Interviewer: What surface of the target does this binder cover?

Designer: A stretch of strands, an adjoining helix and the C-terminal tail of a YbjN domain-containing protein from a Myxococcales bacterium. Every structure and outcome here is computed, and none is measured in an assay.

Interviewer: The target sequence is MNILSLAAQAASMKGWPSQQQPSGELRVEVVTVPGRTQLVTISMAYDGDREPAAFIWSKAAEVNAKNDPWGLLRLNMQLTYGRVAVKGNDVIVLHAMLDRSSDITEVTKALYWVAKAADDLERDTYGAYADVL

The 63-residue minibinder starts as MSEEEERAAEERARRLIRELRREPDYDFLLQFYLRKMQRRKATHPDGARVALRILREEAARLA

Predicted starting complex, target first:
Amino acid sequence: MNILSLAAQAASMKGWPSQQQPSGELRVEVVTVPGRTQLVTISMAYDGDREPAAFIWSKAAEVNAKNDPWGLLRLNMQLTYGRVAVKGNDVIVLHAMLDRSSDITEVTKALYWVAKAADDLERDTYGAYADVL
Amino acid sequence: MSEEEERAAEERARRLIRELRREPDYDFLLQFYLRKMQRRKATHPDGARVALRILREEAARLA
Repeated sequence: MNILSLAAQAASMKGWPSQQQPSGELRVEVVTVPGRTQLVTISMAYDGDREPAAFIWSKAAEVNAKNDPWGLLRLNMQLTYGRVAVKGNDVIVLHAMLDRSSDITEVTKALYWVAKAADDLERDTYGAYADVL
Repeated sequence: MSEEEERAAEERARRLIRELRREPDYDFLLQFYLRKMQRRKATHPDGARVALRILREEAARLA
């Protein structure tokens, strides 16, 4: 059982385009609401016990002086799937899953809700005129 | 949209392209952002127009 394989299967079942990178990571174009899509990346890593885990994540915004870190921390209490984090110069939504206990239902939910949270945060961060990318 | 806002949007799109060029799946990512900005025209017409112009220039270069 491989979580990258489950994620590709989930994407296929939902009609979400996906592509595996040469690095082994999977990219999925998740449809969040009619007319909107969000890029989600699945990366493999290891947890603190050195067991295989996946990070399912999506970029929401760029780090800049106008970010509200306390507001982002408060948002984390409202998320079931995913949490807001900073990765390099990016504000992302990130969800971790243990590879050996994953199933298609959980992977499908994680893909969707990580995408939805990141997409919503992008809209809230940039509004009608700001960074559309 | 002001000239300043347009220049900022243009620079963000060009910065994105530079970042994407470092990725092994650059072609896939470029097509994703093209589709995203095409859809975004309905709600963000000025920003999407600027981003699309820049992304389409890059797509034409690769063709």

Will changing serine 2 to threonine and phenylalanine 28 to tyrosine let it engage the target more strongly?

Designer: Yes, far more strongly in the prediction, and this becomes the current lead. Tyr28, in the binder's second helix, still rests against the target's Gln19 and Arg27, and its hydroxyl adds a hydrogen bond to Glu29. The binder's Arg12 also gains a salt bridge to the target's Glu122. Position 2 makes no lasting contact either way, so tyrosine is the likelier cause, though this round cannot separate them.

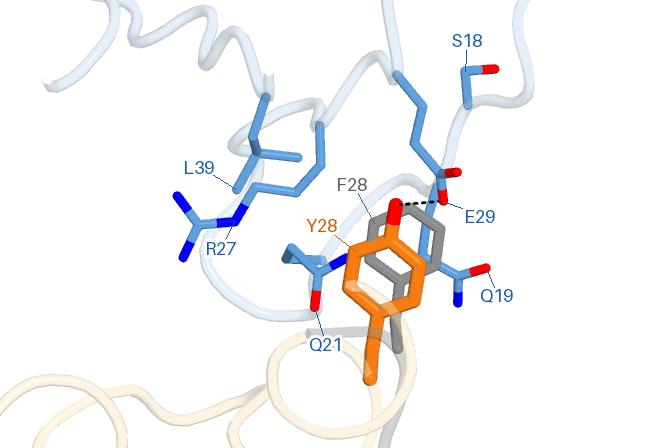
Phenylalanine 28 to tyrosine near the target's Gln19, Arg27 and Glu29, with the old side chain gray, the new one orange and target residues blue. These views use one predicted model apiece and draw its polar contacts as dashes; some don't hold up in repeat predictions, and the text doesn't count them.

Interviewer: What does aspartate 25 to glutamate do to binding?

Designer: Decline, and a large predicted one. Asp25, in the loop between the binder's first two helices, hydrogen-bonds to the target's Gln21 and pairs with Arg27. Glutamate yields no reliable pose. The charge is unchanged, so the extra length may be the trouble.

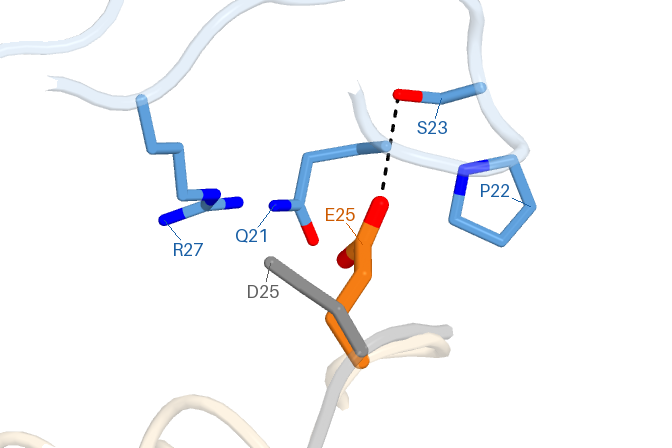
Aspartate 25 to glutamate near the target's Gln21 and Arg27.

Interviewer: Does arginine 12 to asparagine impair binding?

Designer: Yes, predicted binding is badly impaired. From the first helix, Arg12 reaches the target's Glu122, lies against Tyr126 and Leu133, and hydrogen-bonds to the Ala130 backbone. Short, neutral asparagine only grazes the target's Glu62 and Leu133, and the binder shifts.

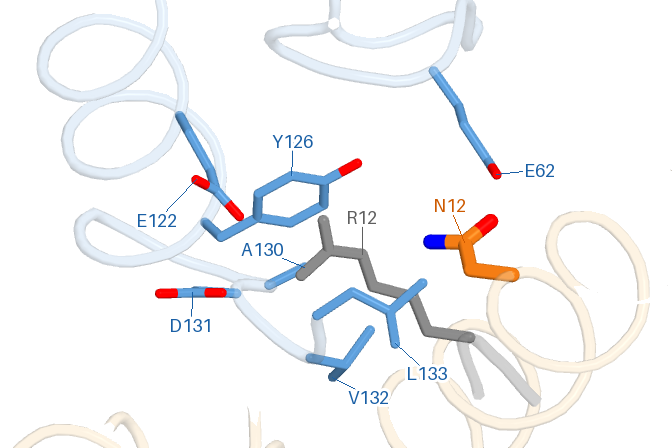
Arginine 12 to asparagine near the target's Glu122, Tyr126 and Ala130.

Interviewer: What's glutamine 38 to leucine likely to do?

Designer: Likely nothing: predicted binding is about the same, and Gln38 stays. Neither side chain at this second-helix position keeps in contact with the target.

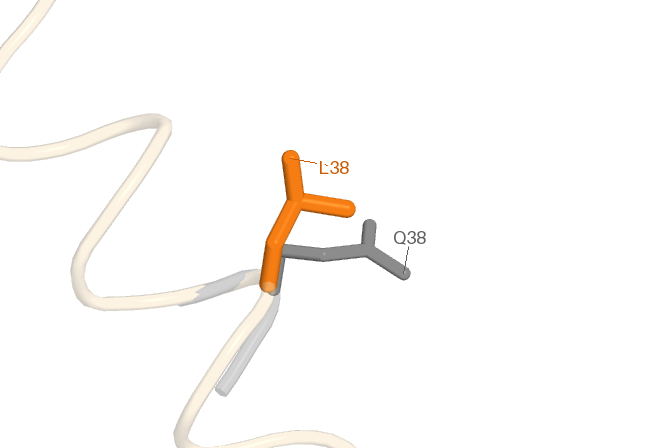
Glutamine 38 to leucine, with no target residue close enough to draw.

Interviewer: Suppose we had aspartate 25 to glutamate with threonine 43 to isoleucine. Would the binder be poorer?

Designer: Yes, much poorer in the model. Glu25 touches the target's Gln21 and Pro22 but loses aspartate's hydrogen bond and salt bridge. Ile43, in the second helix, meets the target's Gly35 and Arg36 where threonine had no stable contact, but that doesn't rescue the pair.

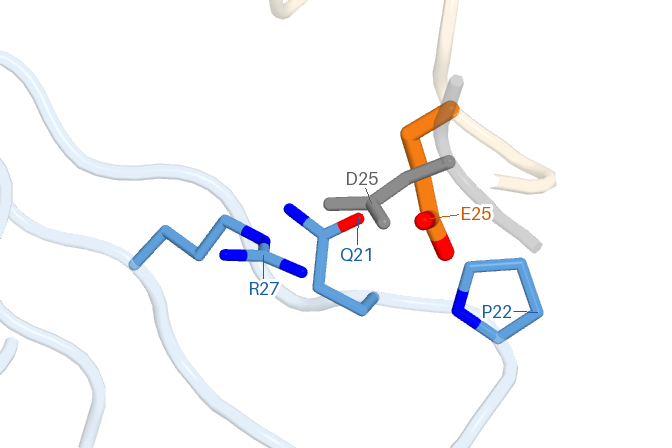
Aspartate 25 to glutamate near the target's Gln21, Pro22 and Arg27.

Interviewer: Is alanine 8 to glutamate, with aspartate 25 to glutamate, enhancing, neutral or detrimental?

Designer: Strongly detrimental to predicted affinity. Glu8, in the first helix, adds contact with the target's Ala130. Glu25 keeps the Arg27 salt bridge this time and trades the hydrogen bond to the target's Gln21 for one to Ser23. The contacts don't explain so large a fall, but keeping that bridge is evidently not enough.

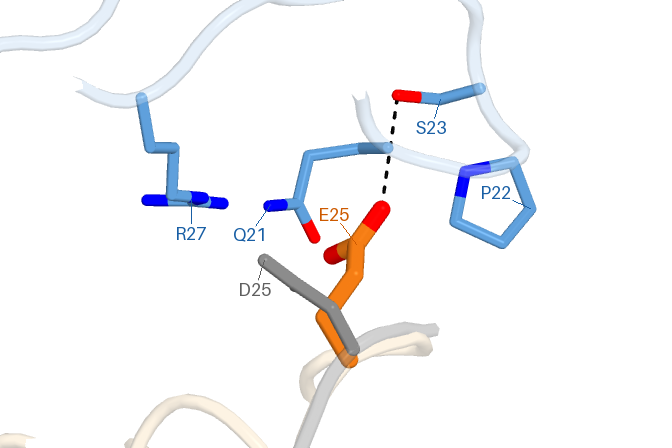
Aspartate 25 to glutamate near the target's Gln21, Ser23 and Arg27.

Interviewer: Will arginine 12 to isoleucine and phenylalanine 32 to histidine strengthen binding?

Designer: No, it is predicted to be far weaker. Ile12 lies against the target's Tyr126, Val132 and Leu133 but cannot make arginine's salt bridge or backbone hydrogen bond. His32, in the second helix, keeps phenylalanine's contacts with the target's Glu29 and Leu39 and adds a hydrogen bond to Glu29. I suspect the lost arginine, although histidine is never tried alone.

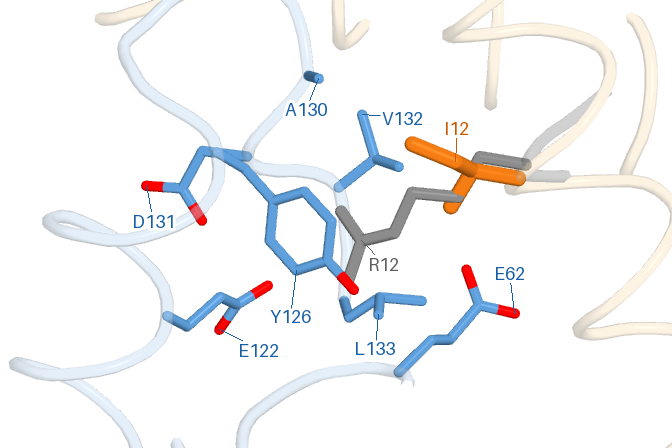
Arginine 12 to isoleucine near the target's Tyr126, Val132 and Leu133.

Interviewer: A verdict on leucine 16 to glutamine?

Designer: Improvement, as predicted, and it becomes the current lead. Gln16, in the first helix, keeps leucine's contact with the target's Leu133 and adds a hydrogen bond to Lys59. The binder's Arg12 also gains a salt bridge to the target's Glu62 and a hydrogen bond to the Val132 backbone. An amide probably suits this partly charged spot better than a hydrocarbon.

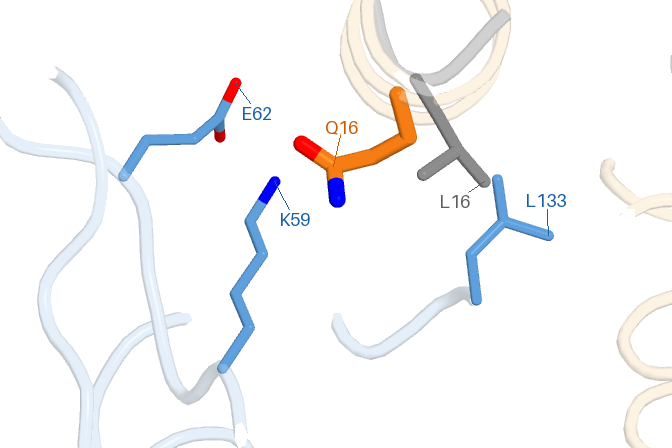
Leucine 16 to glutamine near the target's Lys59, Glu62 and Leu133.

Interviewer: On this current lead, does arginine 12 to asparagine impair binding?

Designer: Yes, modelled binding is impaired. Arg12 now bridges the target's Glu62 and Glu122 and bonds to the backbone of Ala130 and Val132. Asparagine replaces that network with a hydrogen bond to Asp131, presumably lacking the reach and charge for more.

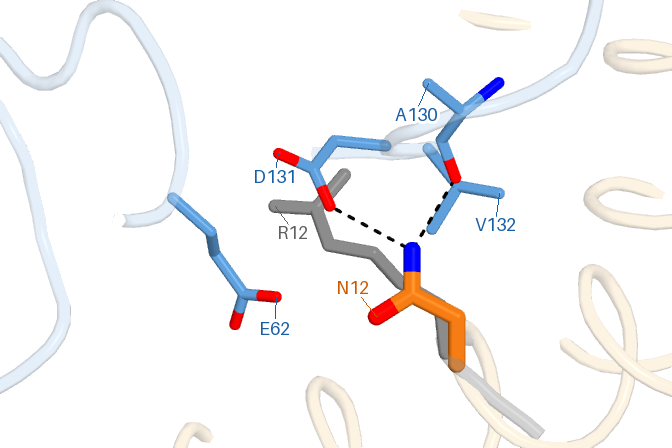
Arginine 12 to asparagine near the target's Glu62, Asp131 and Val132, with the old binder laid onto the new pose.

Interviewer: What's leucine 29 to tyrosine likely to do?

Designer: Likely diminish binding a great deal, the model says. Leu29, in the second helix, only brushes the target's Arg27 and Leu39. Tyrosine presses on both and hydrogen-bonds to Arg27, but the binder's Glu23 loses its salt bridge to that arginine. The ring may disturb an arrangement that leucine leaves intact.

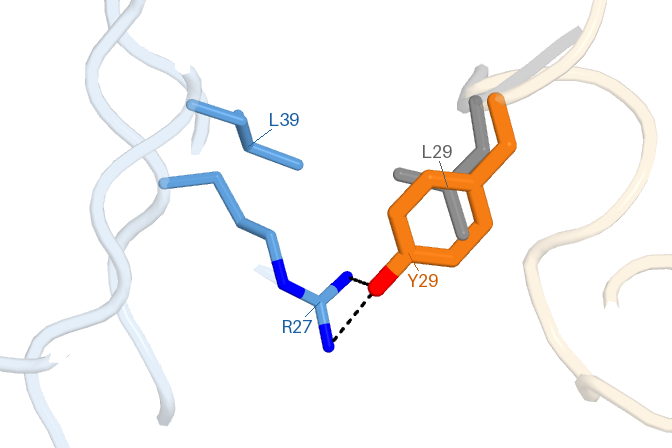
Leucine 29 to tyrosine near the target's Arg27 and Leu39.

Interviewer: With methionine 1 to isoleucine and leucine 29 to aspartate, would it be a poorer binder?

Designer: Yes, a far poorer one by prediction. Met1, at the binder's tip, had rested on the target's Tyr129, and Leu29 had sat by Arg27 and Leu39. The variant has no trustworthy pose. A charge beside the target's Leu39 could be costly, but either change may be responsible.

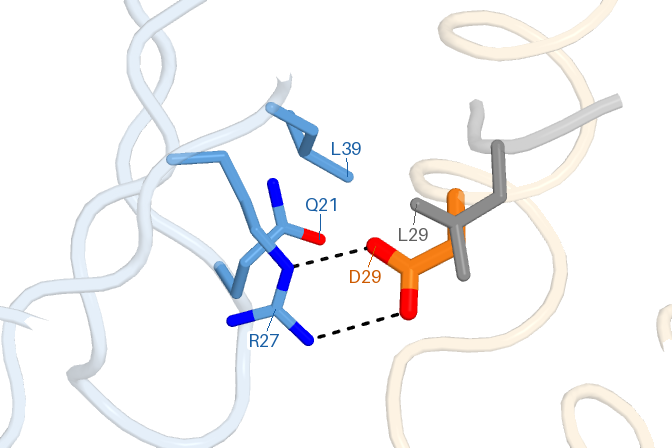
Leucine 29 to aspartate near the target's Arg27 and Leu39.

Interviewer: How would you classify aspartate 25 to glutamate with glutamine 31 to glycine?

Designer: Heavily detrimental, as computed. Glu25 touches the target's Gln21 and Pro22 and gives up the Arg27 salt bridge. Position 31 makes no sustained contact before or after, though glycine could loosen the binder's second helix.

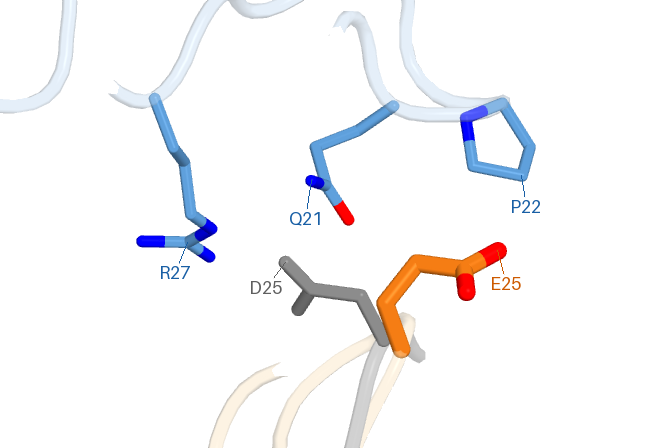
Aspartate 25 to glutamate beside the target's Gln21, Pro22 and Arg27.

Interviewer: Will leucine 29 to arginine and arginine 40 to methionine make it engage more strongly?

Designer: No, much less strongly in the prediction. Arg29 puts a positive charge against the target's Arg27. Further along the second helix, Met40 removes a similar repulsion with the target's Arg36, but merely touches Asp131, where arginine made a salt bridge and a backbone hydrogen bond. Both changes could contribute.

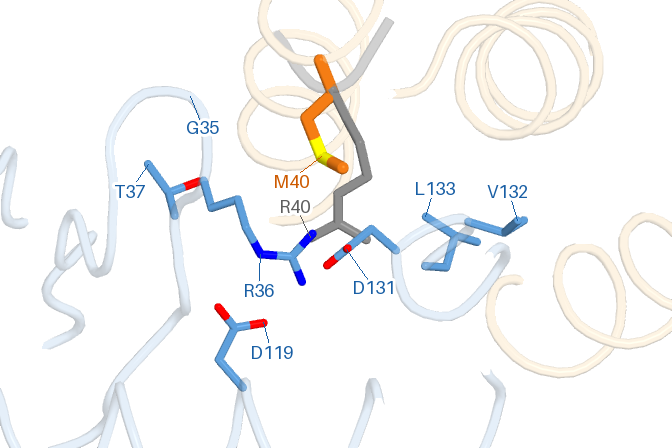
Arginine 40 to methionine near the target's Arg36 and Asp131.

Interviewer: And glutamine 16 to aspartate?

Designer: Decline, predicted to be steep. Aspartate still touches the target's Leu133 and turns the hydrogen bond with Lys59 into a salt bridge, but it also brings negative charge close to Glu62. Neutral glutamine probably fits because it can sit between opposite charges and repel neither.

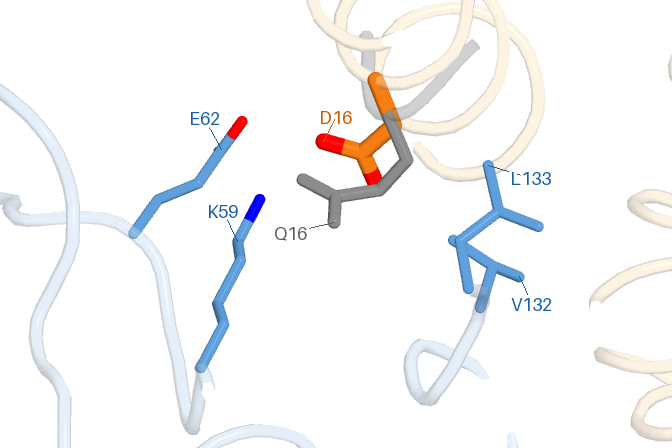
Glutamine 16 to aspartate near the target's Lys59, Glu62 and Leu133.

Interviewer: Does aspartate 25 to serine impair binding?

Designer: Yes, severely in the model, and no dependable pose emerges. Serine lacks the charge that pairs Asp25 with the target's Arg27. Taken with the glutamate rounds, this suggests the position needs both an acid and a short reach.

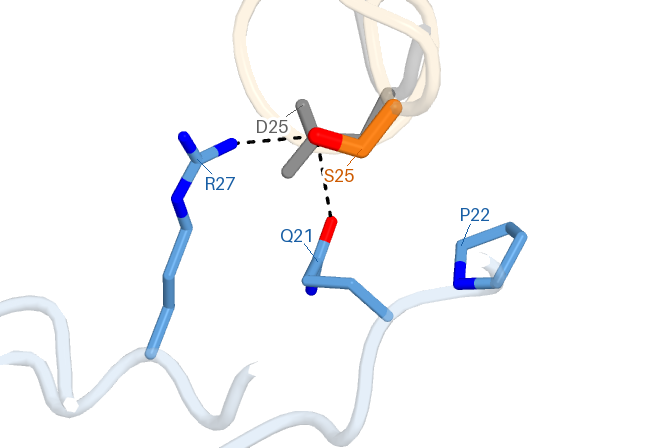
Aspartate 25 to serine near the target's Gln21 and Arg27.

Interviewer: What are arginine 35 to leucine and alanine 51 to phenylalanine likely to do?

Designer: Diminish predicted binding sharply. Leu35, in the second helix, loses arginine's salt bridge to the target's Glu29. Phe51, in the third, touches the target's Val132 as alanine did, while the binder's Arg12 loses its Glu122 bridge and backbone hydrogen bonds. The ring may crowd the tail, but its effect can't be separated from the lost charge.

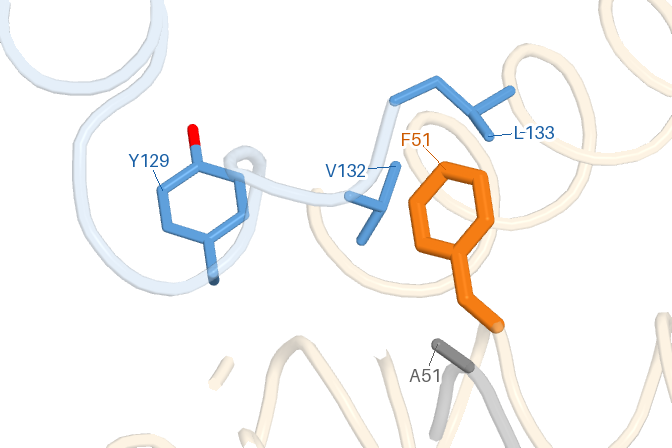
Alanine 51 to phenylalanine near the target's Tyr129, Val132 and Leu133.

Interviewer: Suppose tyrosine 33 to glutamate and arginine 35 to tryptophan were present. A poorer binder?

Designer: Yes, a much poorer one is expected, and its placement is uncertain. In the current lead's second helix, Tyr33 rests on the target's Leu133 and Arg35 pairs with Glu29. Putting an acid by that leucine and removing the charge partner could each hurt.

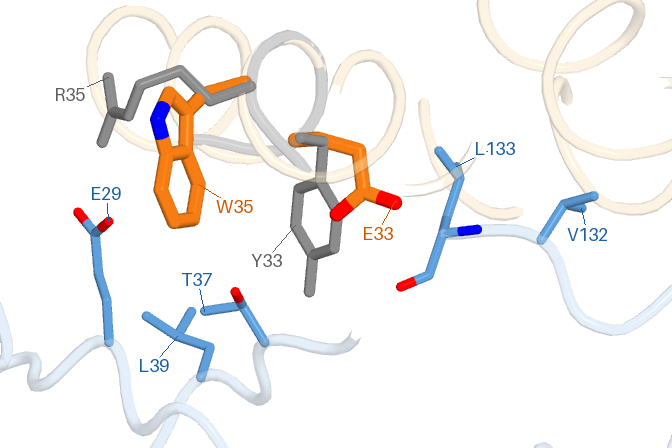
Tyrosine 33 to glutamate and arginine 35 to tryptophan near the target's Glu29 and Leu133, with the variant laid onto the earlier design's pose.

Interviewer: Is glutamate 6 to arginine enhancing, neutral or detrimental?

Designer: Enhancing for predicted affinity, and it is carried forward. Neither residue at this first-helix position holds a contact with the target, so contacts don't explain the gain. Reversing the charge might help at a distance, since this part of the target is acidic.

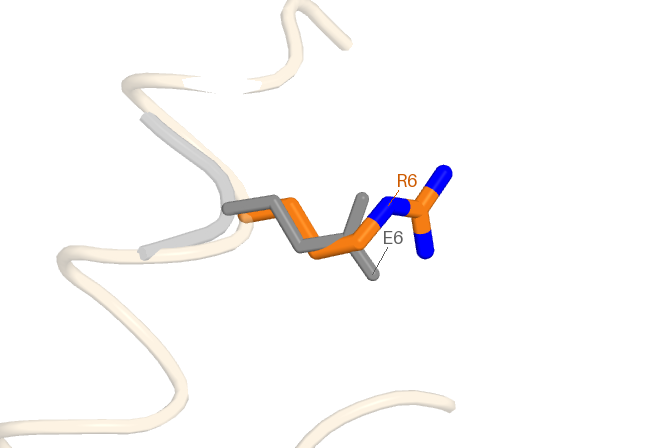
Glutamate 6 to arginine, with no target residue near enough to show.

Interviewer: Which design is best overall?

Designer: That one, carrying Thr2, Arg6, Gln16 and Tyr28. It is predicted to bind far better than the start, with a confidently modelled interface.

Its sequence is MTEEERRAAEERARRQIRELRREPDYDYLLQFYLRKMQRRKATHPDGARVALRILREEAARLA

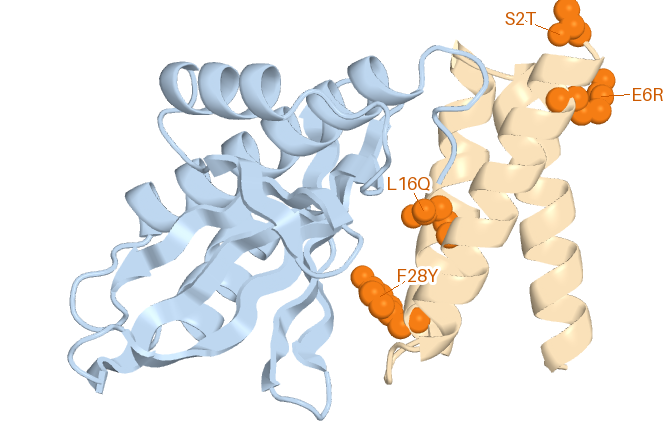
The final complex, with the target pale blue, the binder pale orange and side chains that differ from the start as orange spheres.

Interviewer: So what does this target want from a binder?

Designer: Around the tail, the predictions favor a long, positive side chain at binder position 12, reaching the target's Glu62, Glu122 and exposed backbone. At 16 they favor neutral, polar glutamine, although its hydrogen bond to the target's Lys59 is absent from the final model. The binder's Tyr33, Met37, Ala51 and Leu55 supply packing around the target's Val132 and Leu133.

Along the strands, they favor a short acid at 25 for the target's Arg27, an aromatic hydrogen-bonder at 28 for Glu29, and a modest hydrophobic residue at 29. The binder's Arg35 and Arg40 pair with the target's Glu29 and Asp131 and look worth keeping, though they are only changed in combinations.

The predictions argue against lengthening or neutralizing the binder's Asp25, shortening Arg12, putting a ring or charge at 29, or gaining a salt bridge at the price of a like-charged neighbor.